User: The target is an ImmA/IrrE family metallo-endopeptidase from Phycisphaerae.

Target sequence: MKTSYAVRVKRWRRSMSGCAWRTDYESGRSINWIEAPMPRTPISLAIFLHEVGHHAVGFQRYKRRCEEEYHVWLWAIEKMRELGIEPDERVLRRFDLSMRYAVGKALRRGVKNLPESLMQFAPPEAASPEAASPAA

Starting minibinder: VEIIDPNADDDDPEDAAARRRERERALASARAEAGNPVRMYIKLDPASLPGSRVERLLRRELQQ

The predicted pose of the binder on its target:
Amino acid sequence: MKTSYAVRVKRWRRSMSGCAWRTDYESGRSINWIEAPMPRTPISLAIFLHEVGHHAVGFQRYKRRCEEEYHVWLWAIEKMRELGIEPDERVLRRFDLSMRYAVGKALRRGVKNLPESLMQFAPPEAASPEAASPAA
Amino acid sequence: VEIIDPNADDDDPEDAAARRRERERALASARAEAGNPVRMYIKLDPASLPGSRVERLLRRELQQ
């Protein structure tokens, strides 16, 4: 993770949560920040890498937030494996729940044309074309 | 300063104040850190907000 040293940790969180932000300055400089749990277990490592992954993938690469979240999770999981740490059941469940939340939210807001890779996380009712529009 | 979250999504009104507070904290930190910030890209996951619906669901799942 040589390029990840450009990411600075603002604060270590005590919960399994985090955030990521990048600031561009008038001078042209940029600083990449995260807050995340200290990586001590597979789940805390996954959350840490997820926040780093926002910087690695890029904040504007994908139009939809659920698309960004998906690719960031894939990046994080791949990096865990590169470090020799297999995602355990807790990591895979966190990935699944987070994606179901993000995709469900997008669908409730009326987002159309989600790729099949994301539709796998849709609620069963929302995956049906007839059920996707409550006004129809 | 311009704050950019291209898919910002505040459909949870009960979390809106906490989300704004975290965003303002990040901006204040950026101003304290260096120079004059002109743009900030930010991702605040609802699960990262204390007491959010998603955090409560994930906390329940992690209990043993």
């Amino acid at each position: 993770m040589k390029t990840s040293y450009a990411v600075r940790v603002k604060r270590w969180r005590r919960s399994m949560s985090g955030c990521a932000w990048r600031t561009d300055y008038e001078s042209g400089r940029s600083i990449n920040w995260i807050e995340a749990p200290m990586p001590r277990t597979p789940i805390s490592l996954a959350i840490f890498l997820h926040e780093v992954g926002h910087h690695a993938v890029g904040f504007q690469r994908y139009k939809r937030r659920c698309e960004e979240e998906y690719h960031v999770w894939l990046w994080a999981i791949e990096k865990m494996r590169e470090l020799g740490i297999e995602p355990d059941e807790r990591v895979l469940r966190r990935f699944d729940l987070s994606m179901r939340y993000a995709v469900g939210k997008a669908l409730r807001r009326g987002v159309k044309n989600l790729p099949e890779s994301l539709m796998q996380f849709a609620p069963p009712e929302a995956a049906s074309p007839e059920a996707a529009s409550p006004a129809a | 300063v311009e704050i950019i979250d291209p898919n910002a999504d505040d459909d949870d009104p009960e979390d809106a104040a906490a989300r704004r507070r975290e965003r303002e904290r990040a901006l204040a930190s950026a101003r304290a850190e260096a120079g004059n910030p002109v743009r900030m890209y930010i991702k605040l996951d609802p699960a990262s907000l204390p007491g959010s619906r998603v955090e409560r669901l994930l906390r329940r799942e992690l209990q043993q």

Reply: Every structure and binding effect here is a computed prediction, presumably a fair guess, but not a measurement.

User: Indicate whether the binder change N36A raises, lowers, or preserves binding.

Reply: Preserves it, by prediction. This loop residue loses its side-chain hydrogen bond to target E26 but keeps the backbone one, which may be enough. The starting design stays.

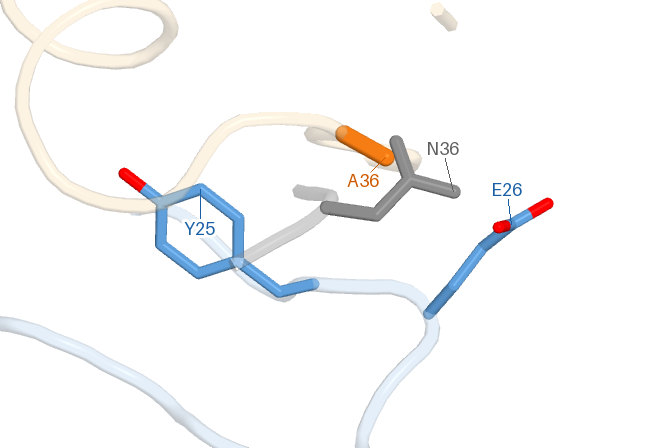
N36A beside target Y25 and E26, with the old side chain gray, the new one orange and target residues blue. Here and below, any dashes link polar atoms that lie close in one sampled model; the text goes by what most predictions agree on, which may be fewer bonds.

User: Does binding get worse or better with D45Q?

Reply: Most likely neither, as modelled. Binder D45 only grazes target G18, whereas glutamine bonds to it backbone to backbone and rests against target H50. Lost packing on target Y101 and L97 may offset that. The change is not kept.

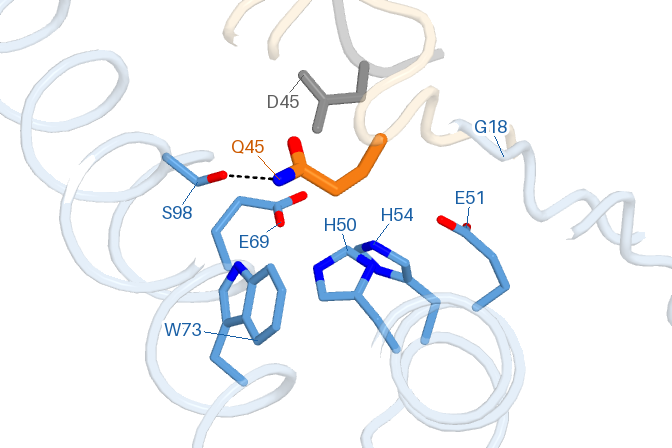
D45Q with target G18, H50 and E51.

User: Up, down, or flat: binding after M40W with P46W?

Reply: Down, in the prediction, so both are dropped. Binder M40, in a strand, lies against target W21, and loop residue P46 against target Y101. The variant cannot be placed reliably. Tryptophan may be too bulky, but neither change can be singled out.

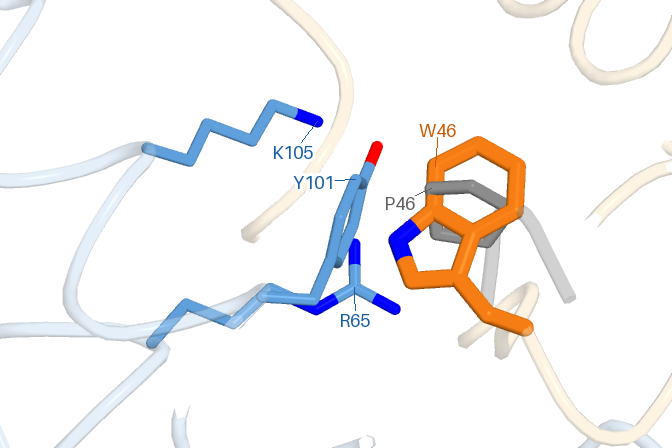
P46W laid onto the earlier pose, near target R65, Y101 and K105.

User: How's binding affected by G35H?

Reply: Negatively, as computed. Binder G35 brushes target Y25, and histidine leaves no dependable pose to inspect. The loop may need glycine's small size or flexibility, and glycine stays.

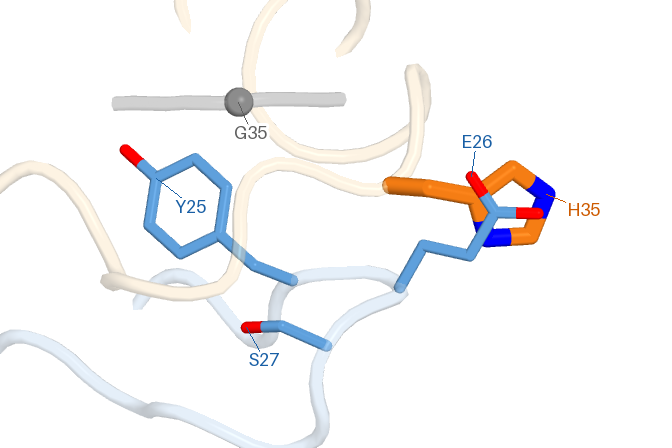
G35H laid onto the earlier pose, near target Y25 and E26.

User: Tell me plainly whether P46L helps or harms binding.

Reply: Neither, really, by prediction. Leucine lies against target Y101 as proline does, suggesting that either modest nonpolar side chain suits the ring. Proline stays.

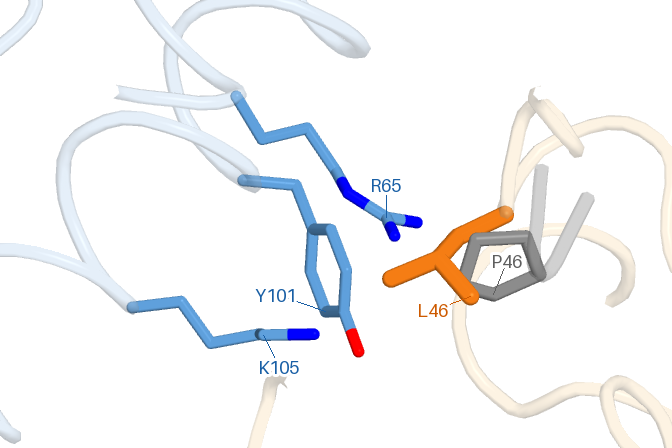
P46L with target R65, Y101 and K105.

User: Indicate whether D5A raises, lowers, or preserves binding.

Reply: Preserves it, as modelled. Binder D5 hardly reaches target R65 from its loop, and alanine makes no lasting contact, so there seems little to lose. The starting design remains the best design so far.

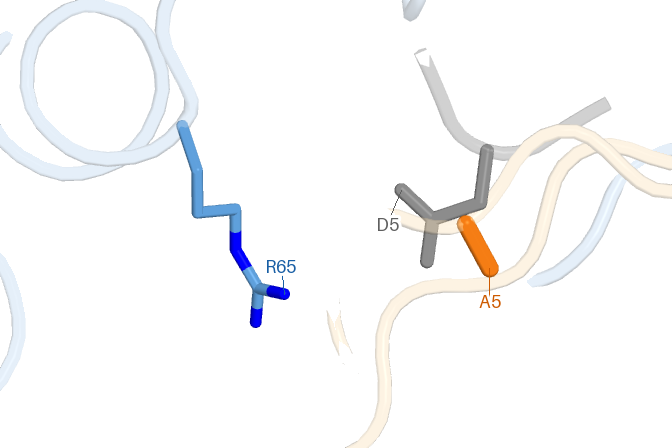
D5A near target R65.

User: Does binding get worse or better with M40R and L62M?

Reply: Worse is the prediction, and neither is kept. Binder M40 touches target W21, while L62, in the second helix, has no stable partner. The variant's placement is uncertain. Both designs replacing M40 suffer, hinting that methionine fits there, but each carries a second change.

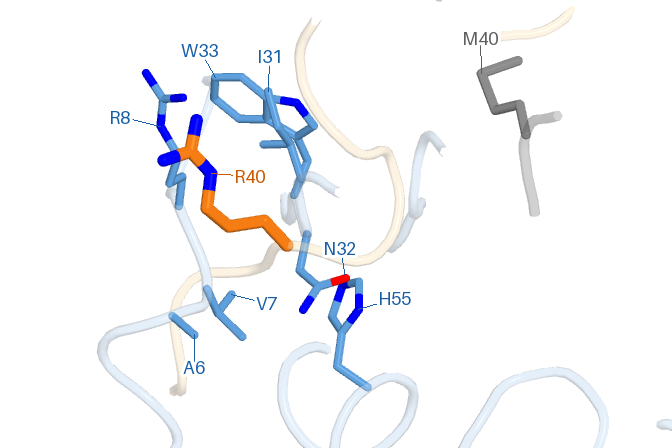
M40R laid onto the earlier pose, near target R8, I31 and W33.

User: Up, down, or flat: binding after N7D with S48A?

Reply: Up, by a large predicted margin. Binder D7 keeps asparagine's packing against target R65, adds a hydrogen bond to that residue's backbone, and bonds through its own backbone to target K105. An acid plausibly suits this basic patch. In another loop, binder A48 still meets target G18 but loses serine's backbone bond to target R13. The credit cannot be divided, and both changes enter the best design so far.

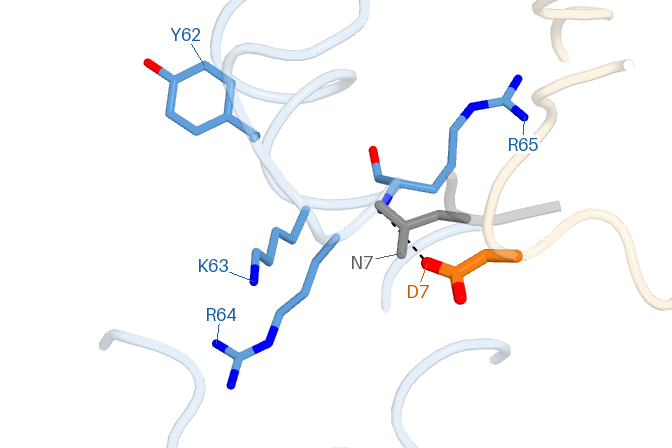
N7D with target K63, R64 and R65.

User: How's binding affected by P6S?

Reply: Very negatively, as computed, so proline stays. Binder P6 only skims target R65, and the serine variant has no trustworthy pose. That faint contact does not explain so large a drop.

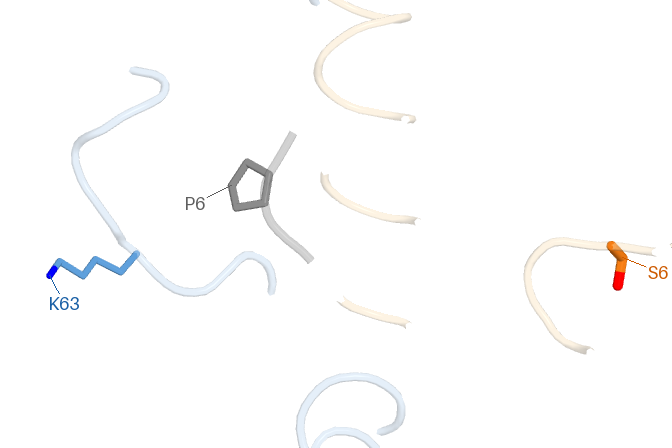
P6S laid onto the earlier pose, near target K63.

User: Tell me plainly whether D5Q helps or harms binding.

Reply: Harms, by prediction, and it is dropped. Glutamine trades a glancing contact with target R65 for others with F59 and K63. Binder D7 and D9 lose their backbone bonds to target K105, and D7 its packing on R65. Since D5A is tolerated in the starting design, a disturbed loop seems a likelier cause than lost charge alone.

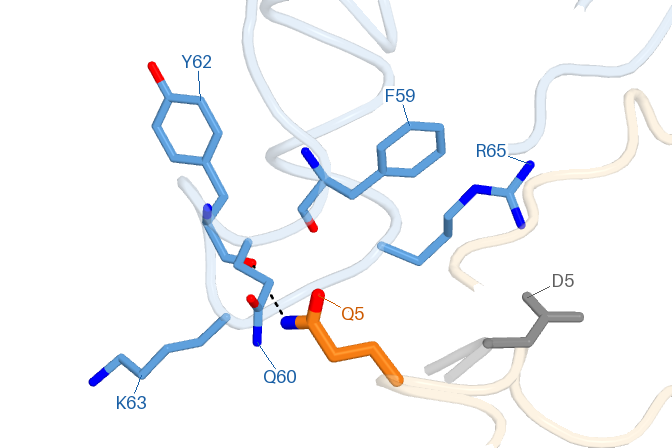
D5Q with target F59, K63 and R65.

User: Indicate whether A26L raises, lowers, or preserves binding.

Reply: Raises it, as modelled. From the binder's first helix, both alanine and leucine meet target W21. The larger leucine probably covers the ring better, although binder M40 and I42 lose contact with it. A26L joins the best design so far.

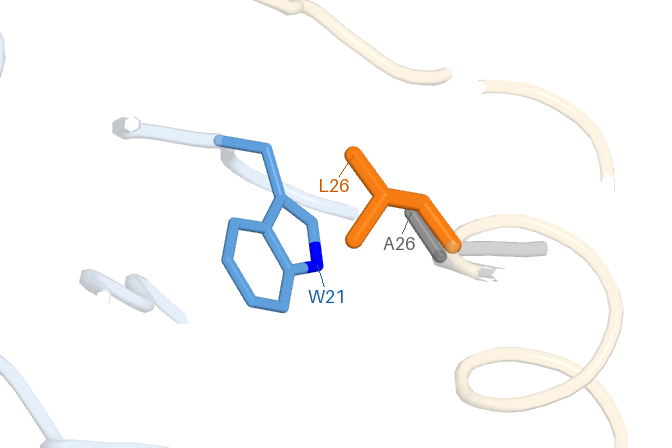
A26L beside target W21.

User: Does binding get worse or better with N36W?

Reply: Most likely neither, by prediction. Tryptophan gives up both of asparagine's hydrogen bonds to target E26 and merely brushes Y25 and E26, so even the backbone bond looks dispensable. Asparagine stays.

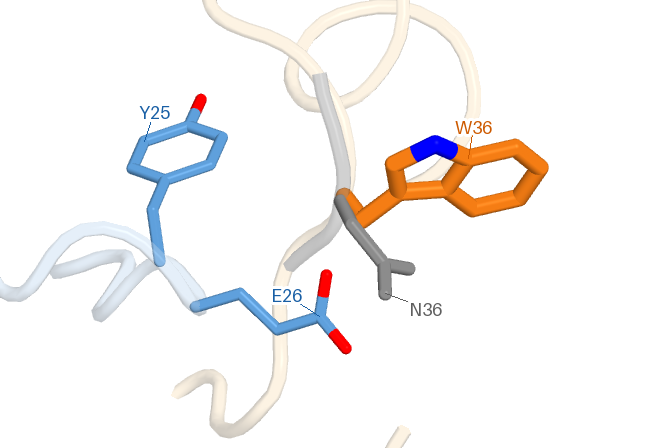
N36W beside target Y25 and E26.

User: Up, down, or flat: binding after Y41V with K43N?

Reply: Down, as computed. Both strand positions keep their backbone pairing with the target. Valine still touches target F59 but loses tyrosine's packing on R22 and Q60 and its hydrogen bond to Q60. Asparagine hydrogen-bonds to target H54, R65 and E68 but lacks lysine's salt bridge to E68. Either shortening could be responsible, and neither is kept.

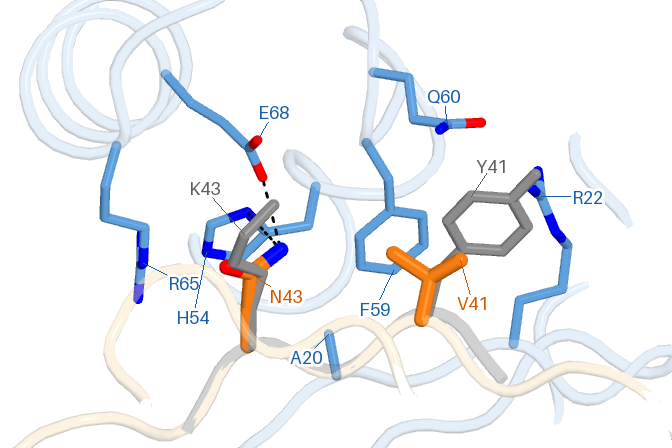
Y41V and K43N with target R22, H54, F59, Q60 and E68.

User: How's binding affected by D11Y?

Reply: Negatively, in the prediction. Binder D11 forms salt bridges with target R108 and R109, while tyrosine finds no lasting partner. The backbone bonds from binder D7 and D9 to target K105 also vanish, suggesting that the acid anchors this loop. Aspartate stays.

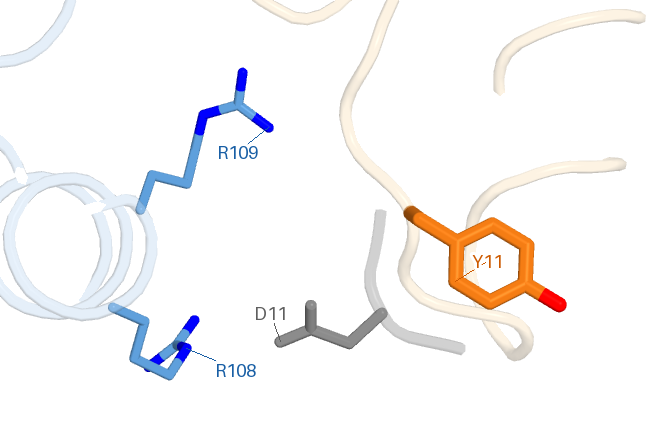
D11Y near target R108 and R109.

User: Tell me plainly whether P6S helps or harms binding in the best design so far.

Reply: Helps, as modelled, and it is kept. Proline grazes target R65, and serine lightly touches K63 and R64 as well. Binder A8 takes over backbone bonding to target K105 from D7 and D9, and settles against target R109, perhaps because the loop is freer. Only A26L separates this design from the earlier P6S variant, so the effect appears to depend on that leucine.

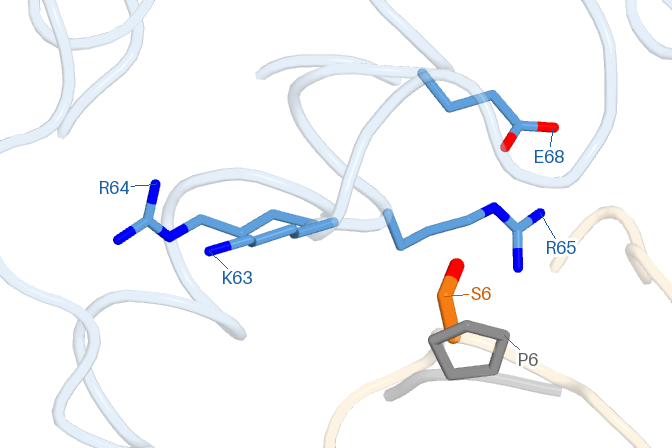
P6S with target K63, R64 and R65.

User: Indicate whether V38T raises, lowers, or preserves binding.

Reply: Preserves it, by prediction. Threonine, branched like valine, keeps the strand paired with target D24 and still contacts E26. It loses packing on target D24 and Y25 but adds a hydrogen bond to D24's backbone, possibly an even trade. Valine stays.

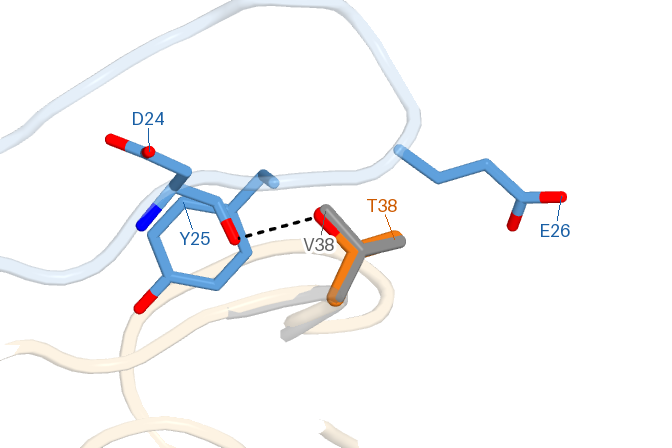
V38T with target D24, Y25 and E26.

User: Which design is best overall?

Reply: The one carrying P6S, N7D, A26L and S48A, which is predicted to bind far better than the start.

Its sequence: VEIIDSDADDDDPEDAAARRRERERLLASARAEAGNPVRMYIKLDPAALPGSRVERLLRRELQQ

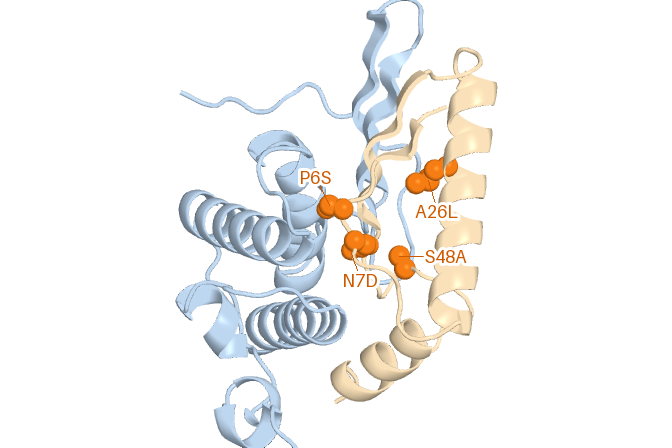
The final complex, target pale blue and binder pale orange, with side chains that differ from the start as orange spheres.

User: What does this target want from a binder?

Reply: The predictions favor a binder strand paired with target A20, R22 and D24. On it, they prefer aromatic Y41 against target R22, F59 and Q60 together with long, positive K43 reaching target E68. They also favor a sizeable nonpolar side chain at binder position 26, over target W21, and an acidic loop, with binder D7 at target R65 and D9 to D11 facing target K105, R108 and R109. D7's gain is seen only together with A48, and serine at position 6 helps only with L26 present.

Binder position 36 is permissive, 38 accepts threonine, and 46 accepts leucine. The predictions argue against tyrosine at 11, glutamine at 5, histidine at 35, shortening 41 and 43 together and, less certainly, bulky or charged replacements for M40.